Notes from a design run: a minibinder for a carboxypeptidase regulatory-like domain

The target was a carboxypeptidase regulatory-like domain protein from Calidithermus.

Target sequence: MGVVSNEALCPCLLKVNTGIAGAQVRLSRGGTDLGAQSGGEVLFQGLEAGEYTLRVEAAEYQPFEFQLQLRNNRELTVYLLKR

Starting binder sequence: MEIIITLRFGGGSEIEIVAPLPVSLVEEFAELIKPKVKKAESYYVTVRDDDEDEEEEEEARLVIERILREN

Folding the sequences together gives this model.
Amino acid sequence: MGVVSNEALCPCLLKVNTGIAGAQVRLSRGGTDLGAQSGGEVLFQGLEAGEYTLRVEAAEYQPFEFQLQLRNNRELTVYLLKR
Amino acid sequence: MEIIITLRFGGGSEIEIVAPLPVSLVEEFAELIKPKVKKAESYYVTVRDDDEDEEEEEEARLVIERILREN
């Protein structure tokens, strides 16, 4: 049974912890760039429910791309590998 | 390959640890995060592999679960 209230809990927050002050965190949806933020901890607000692509890049670290579904507020801790 | 560990805490809060790792580094990673996992009420391990190597995925998951289950 579908729960409409879960889908209506957005607009949502997405918090991304990278632990790297210069890390660039980019968010997109359906090929549309929603913007990028830099930092060891970044926050995206006002997000609609749906599927997103997160891209995290930092100097001396391998780039990382991650697909996620957003249906409520979420917090990620991303562990990047050094080059 | 991507390792995703979802940690659940009292009150329904969740934190997801996400790491792109080759299978050769999975053991070291599991040991590194084990103290944080032990603080959670429960956890769930997901392994995703864009190369679809099911043997590596199963190996990684088993290693992680073994390490996280140890005292």

Every structure, contact and change in binding described here was computed, and nothing was measured at the bench.

The first mutant, made from the starting design as the parent, carried two mutations in the binder, Leu21→Met and Phe29→Met. Leu21 sat on the binder's second strand and touched Tyr79 and Leu81 of the target. Phe29 sat on the first helix, against the same Tyr79. As for this pair, the binder was predicted to end up binding far worse. The model no longer placed either methionine reliably against the target. Losing the aromatic ring at position 29, which had faced the ring of Tyr79, may have contributed, but the two mutations came together and cannot be separated. The parent stayed as it was.

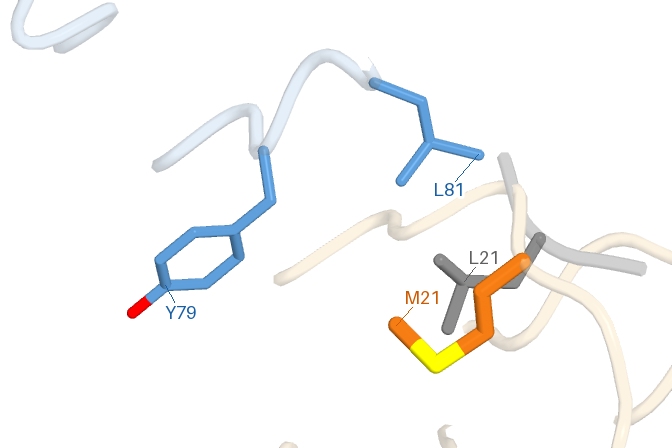
Close-up of Leu21→Met, with the old side chain in gray, the new one in orange, and target residues Tyr79 and Leu81 in blue. The close-ups each come from a single predicted structure, whose polar contacts are dashed; only those that persist from model to model count as bonds in the text.

The second mutant combined Phe29→Met with Arg48→Lys. Phe29 again started out against the target's Tyr79, while Arg48, on the binder's third strand, lay along Phe66 of the target. Once this double mutant was considered, binding was expected to decrease sharply relative to the parent. Again the model gave no dependable position for either new side chain. Methionine is nonpolar but has no ring, so it may be a poor stand-in beside Tyr79; the swap of one positive residue for another at 48 was not tested separately. The parent was unchanged.

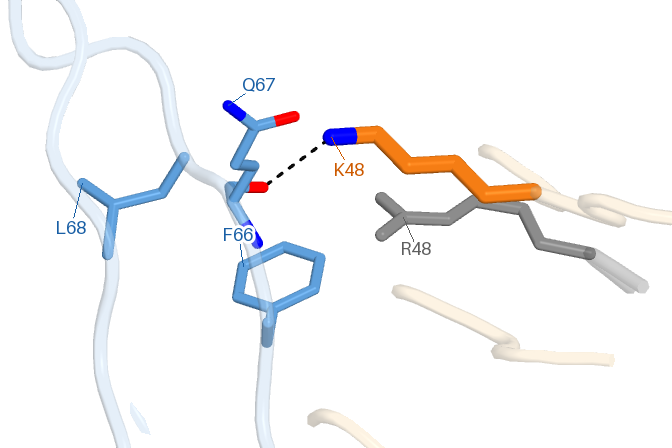
Close-up of Arg48→Lys, with target residues Phe66, Gln67 and Leu68.

Next came Ile15→Val with Lys39→Arg. Ile15, on the second strand, rested against the target's Glu75, using the nonpolar part of that residue. Lys39, on the helix, had no lasting contact with the target. The effect of the pair on binding was predicted to be negative. Val15 was left with only marginal contact to Glu75 and Thr77, and Arg39 still reached nothing steadily. Valine is smaller than isoleucine, so a thinner contact at position 15 is a plausible reason. The parent was kept.

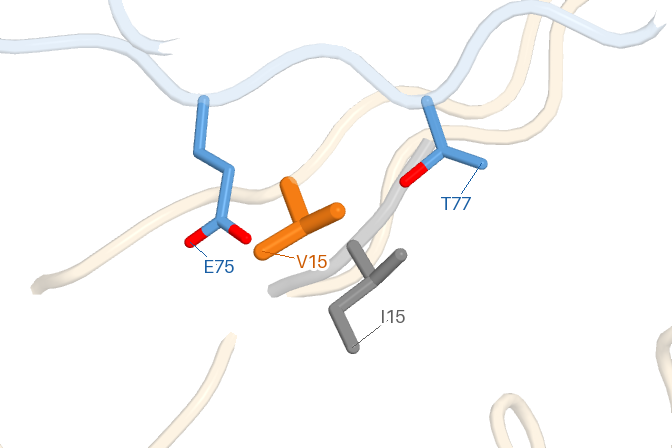
Close-up of Ile15→Val, with target residues Glu75 and Thr77.

The next mutant trimmed two nonpolar residues, with Ile4→Val and Leu32→Ala. Ile4, on the first strand, covered part of the target's Phe66, and Leu32, on the helix, leaned on Tyr79. As for this pair, the binder was predicted to end up binding worse. Neither shortened side chain could be placed with any assurance. Both mutations removed nonpolar bulk that had faced an aromatic ring, which may be the cause, though the share of each is unknown. The parent was retained.

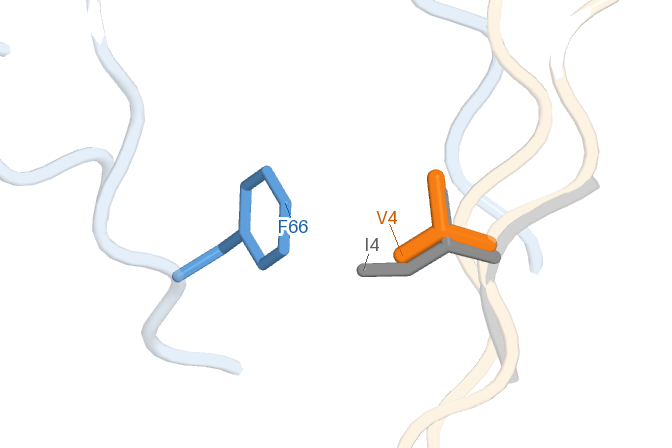
Close-up of Ile4→Val, with target residue Phe66.

Then came Ser13→Arg and Glu52→Gly. Ser13 lay near the start of the second strand and Glu52 in a loop, and neither had a steady contact with the target. Once this mutant was considered, binding was expected to increase greatly relative to the parent. Arg13 now formed a salt bridge with the target's Glu75, while Gly52 touched nothing. The neighborhood of Tyr79 was rearranged too: the binder's Ile17 and Ile33 moved onto it, and Ala19, Leu21 and Leu32 came away. A positive charge facing the negative Glu75 is a reasonable explanation, but removing a negative charge at 52 could also have played a part. Both mutations were carried forward, and this mutant became the new parent.

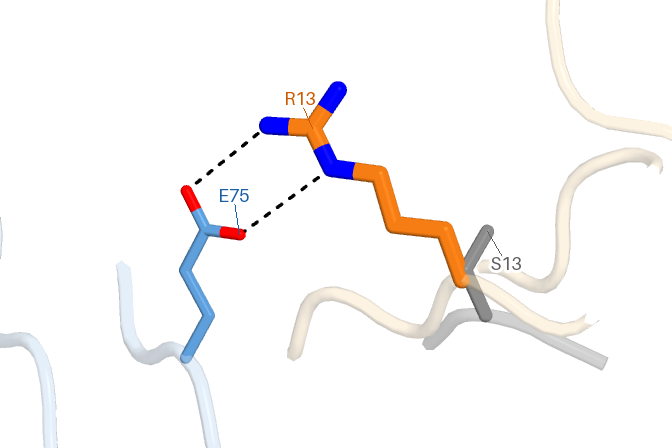
Close-up of Ser13→Arg, with target residue Glu75.

From that parent, a single mutation was tried, Ile17→Thr. Ile17, in the middle of the second strand, was by now resting on the target's Tyr79. The effect on binding was predicted to be negative. Thr17 touched Thr77 instead of Tyr79. Elsewhere, the binder's Glu2 lost Phe64 and Ile33 lost Tyr79, while Leu32 returned to Tyr79. Threonine is smaller and more polar than isoleucine, so it was probably a weaker partner for an aromatic ring. Because this mutation stood alone, the predicted loss belongs to it. The parent did not change.

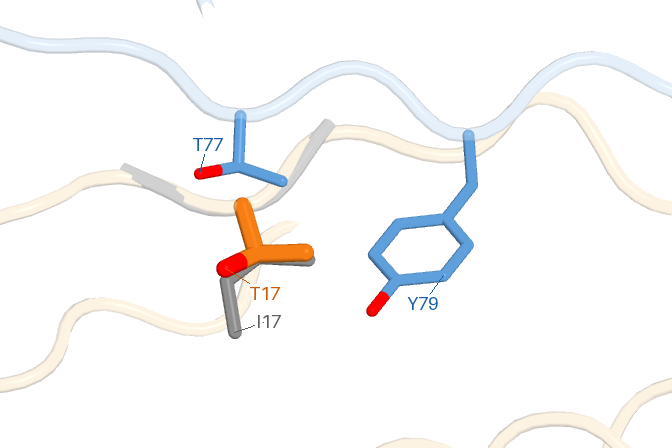
Close-up of Ile17→Thr, with target residues Thr77 and Tyr79.

The following mutant paired Ile33→Met, on the helix, with Arg48→Ile, on the third strand. Ile33 had been touching the target's Tyr79, and Arg48 now made only slight contact with Phe66. As for this pair, the binder was predicted to end up binding about as well as before. Neither new side chain held a steady contact. Around Tyr79, the binder's Ala19, Leu21 and Leu32 moved in as Ile17 moved out; Glu2 also lost Phe64, and Pro22 lost Leu81. The contacts gained around Tyr79 may have offset those lost. With no predicted gain, the parent was kept.

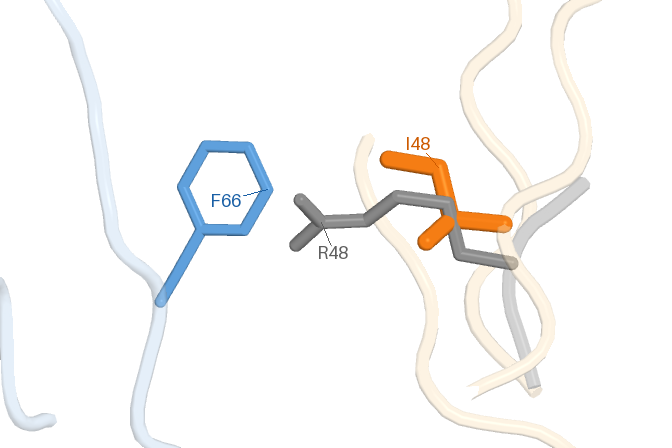
Close-up of Arg48→Ile, with target residue Phe66.

Attention then moved to the first strand, with Glu2→Pro and Ile4→Val together. Glu2 lay against the target's Phe64 and Ile4 against Phe66. Once this mutant was considered, binding was expected to decrease relative to the parent. Pro2 lost its hold on the target, whereas Val4 stayed on Phe66. Leu32 gained contact with Tyr79, evidently without making up the difference. The missing contact at Phe64 may account for the result, although the smaller side chain at position 4 could have added to it. The parent remained in place.

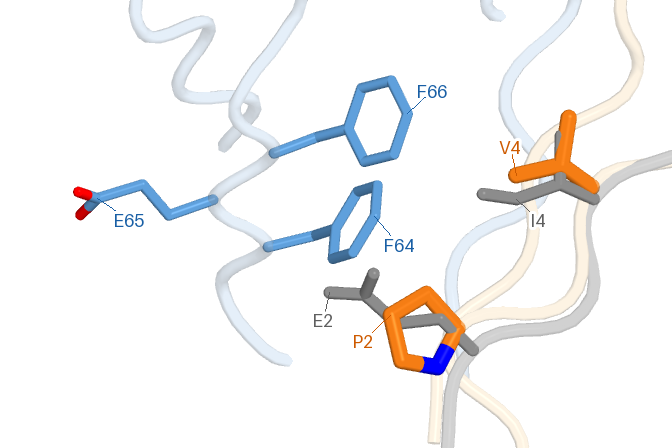
Close-up of Glu2→Pro and Ile4→Val, with target residues Phe64, Glu65 and Phe66.

The next mutant joined Leu21→His to Phe29→Met. In this parent Leu21 touched the target's Leu81, and Phe29 still sat on Tyr79. The effect on binding was predicted to be strongly negative. His21 kept its contact with Leu81, but Met29 had only a faint contact left with Tyr79. Glu2 picked up Phe66. The weakened contact at Tyr79 again points toward the lost ring at 29, though a more polar residue beside Leu81 may also have cost something. The parent was not replaced.

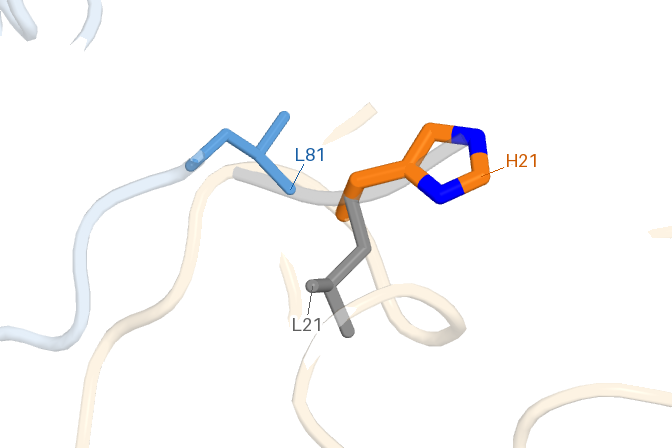
Close-up of Leu21→His, with target residue Leu81.

Ile15→Val was then tried again, now in the newer parent and alongside Glu70→Gln. Ile15 still rested on the target's Glu75, and Glu70, in a loop near the end of the chain, touched nothing. As for this pair, the binder was predicted to end up binding about as well as before. This time Val15 kept its contact with Glu75, and Gln70 remained clear of the target. A preserved contact at position 15 fits an unchanged prediction, and suggests that valine can serve there when it stays in place. The parent was left alone.

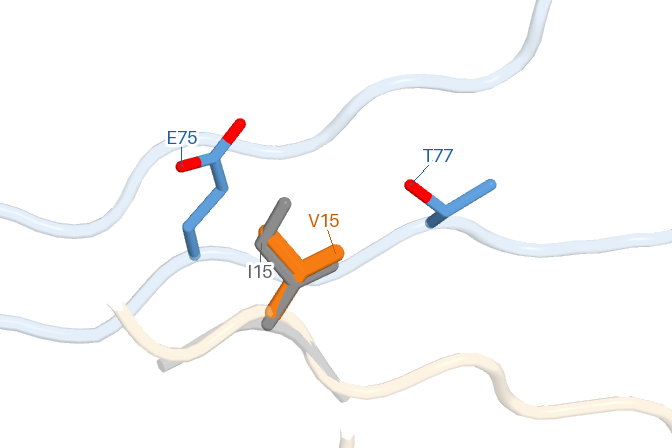
Close-up of Ile15→Val in the newer parent, with target residues Glu75 and Thr77.

A single mutation followed at a position already changed once, Arg13→Lys. Arg13 held the salt bridge with the target's Glu75. Once this mutant was considered, binding was expected to stay level with the parent. Lys13 made only a glancing contact with Glu75, and the salt bridge was no longer seen. Lysine keeps the positive charge, so a general attraction to Glu75 may be enough here without a well-formed pair. Arginine stayed in the parent.

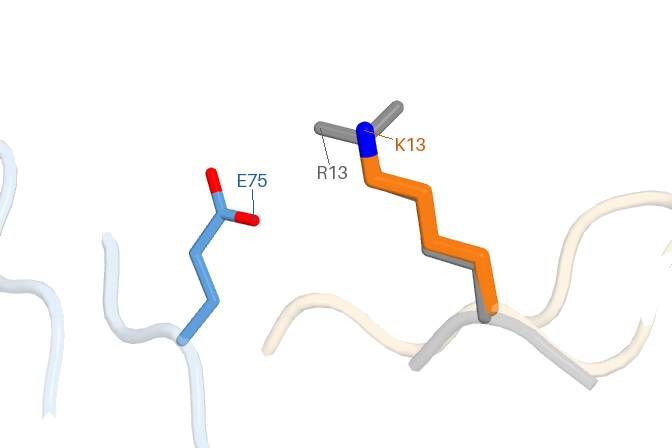
Close-up of Arg13→Lys, with target residue Glu75.

Glu2→Leu was the next mutation, again on its own. Glu2, near the start of the first strand, had been lying against the target's Phe64. The effect on binding was predicted to be positive. Leu2 covered both Phe64 and Phe66, and the binder's Leu32 also came onto Tyr79. A nonpolar side chain probably suits two neighboring phenylalanines better than a charged one does. Since nothing else was changed, the predicted gain can be assigned to this mutation. Leu2 was carried forward, in a new parent that also held Arg13 and Gly52.

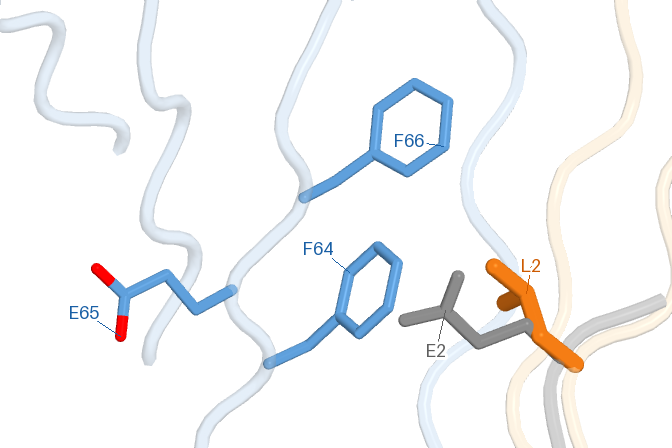
Close-up of Glu2→Leu, with target residues Phe64, Glu65 and Phe66.

Asn71→Gln changed the last residue of the binder, which lay in a loose tail with no steady contact to the target. As for this mutation, the binder was predicted to end up binding about as well as before. Gln71 touched nothing either. The two residues are both polar and uncharged, and with no target surface nearby there was little for the swap to alter. The parent kept Asn71.

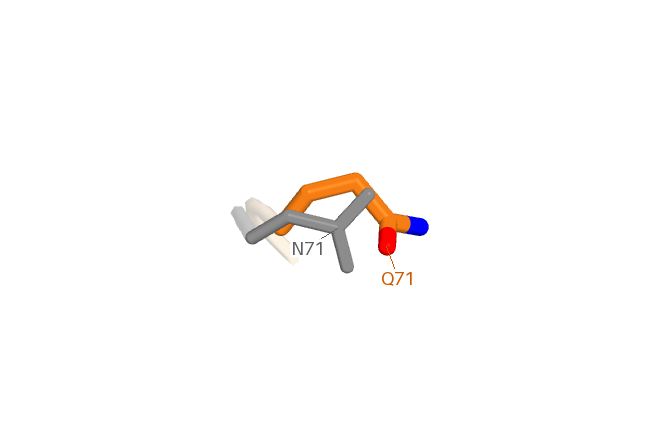
Close-up of Asn71→Gln, with no target residue close enough to be drawn.

The next mutant put Leu2→Val together with Ala19→Glu. Leu2 covered the target's Phe64 and Phe66, and Ala19, on the second strand, just grazed Tyr79. Once this mutant was considered, binding was expected to decrease sharply relative to the parent. Neither new side chain had a dependable place in the model. Glutamate brought size and charge to a spot that had held a small nonpolar residue near an aromatic ring, which may have been disruptive, but the smaller Val2 could have contributed as well. The parent stood.

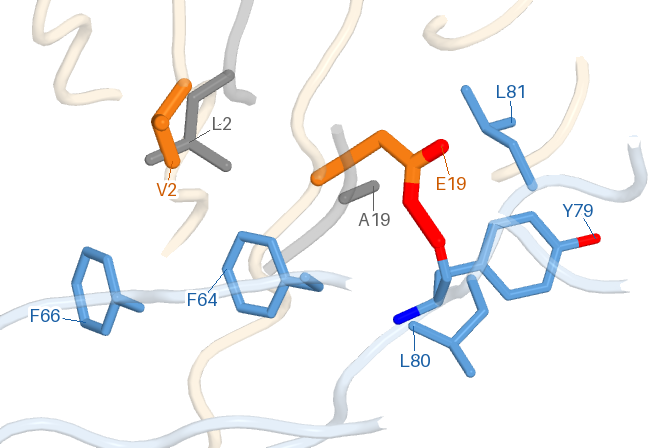
Close-up of Leu2→Val and Ala19→Glu, with target residues Phe64, Phe66, Tyr79, Leu80 and Leu81.

Two second-strand positions changed next, with Ile15→Lys and Pro20→Trp. Ile15 rested on the target's Glu75 and Pro20 on Phe64. The effect on binding was predicted to be negative. Both new residues kept those contacts, and the binder's Leu21 and Leu25 gained Leu81. However, Leu2 lost Phe64, and Arg13 lost its salt bridge with Glu75. A second positive side chain beside Glu75 may have competed with Arg13, while the bulky tryptophan may have crowded Leu2; the pair does not show which mattered more. The parent was unchanged.

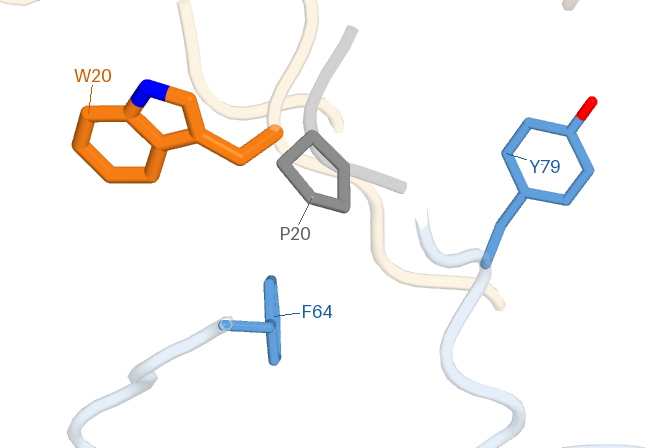
Close-up of Pro20→Trp, with target residues Phe64 and Tyr79.

Then came Glu14→Thr with Glu70→Ser. Glu14, on the second strand, had slight contact with the target's Glu75, and Glu70 in its loop had none. As for this pair, the binder was predicted to end up binding better. The listed contacts hardly explain it, since Thr14 still only brushed Glu75 and Ser70 touched nothing. One possibility is that removing a negative charge near the negative Glu75 eased a repulsion. Both mutations were carried forward.

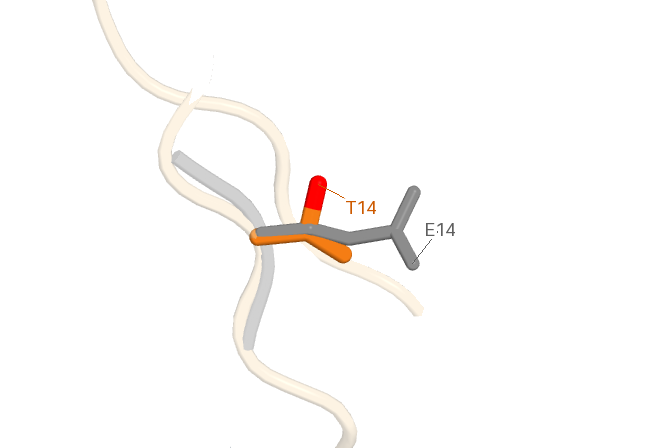
Close-up of Glu14→Thr, with no target residue close enough to be drawn.

That was the last mutant, and it was the best design of the run. It combined Glu2→Leu, Ser13→Arg, Glu14→Thr, Glu52→Gly and Glu70→Ser, and was predicted to bind far better than the starting design.

Final binder sequence: MLIIITLRFGGGRTIEIVAPLPVSLVEEFAELIKPKVKKAESYYVTVRDDDGDEEEEEEARLVIERILRSN

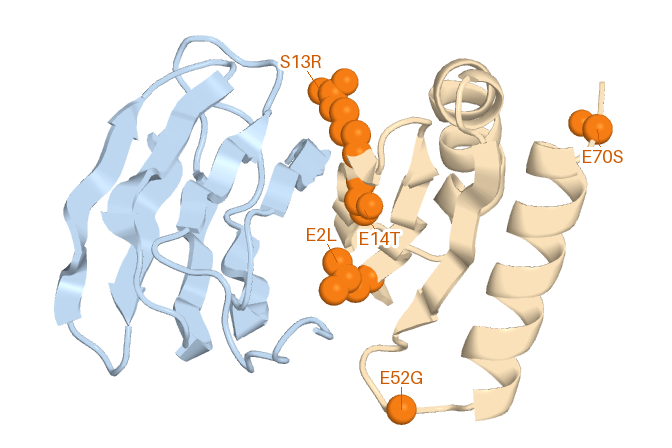
The whole final complex, with the target in pale blue, the binder in pale orange, and the side chains that differ from the start shown as orange spheres.

So what does this target want from a binder? The predictions favor nonpolar side chains over its aromatic residues. At binder position 2, leucine suited Phe64 and Phe66 better than glutamate did. Isoleucine at 4 is the safer choice, since both mutants with valine there were predicted to be worse, though each carried a second mutation. For Tyr79, they favor isoleucine over threonine at 17 and phenylalanine at 29, where methionine appeared in three mutants predicted to be far worse, always with a companion mutation. Leucine at 32 also looks worth keeping, on the thinner evidence of one paired mutant.

Near Glu75, a positive residue at 13 is favored, and arginine and lysine were predicted to be equivalent. Position 15 wants a nonpolar side chain: isoleucine is dependable, valine gave mixed results, and lysine appeared only in a pair predicted to be worse. Glu16 and Val18 were never varied, but they belong to the modelled core. Both form backbone hydrogen bonds with the target strand, Glu16 adds a salt bridge with Arg74, and Val18 covers Phe64 and Phe66.

The things to avoid are polar or shortened side chains facing the aromatic residues and, more tentatively, negative charge near Glu75 or at position 19. Away from the contact surface, some changes made no predicted difference, as at position 71, so the positions that face the target deserve the most care.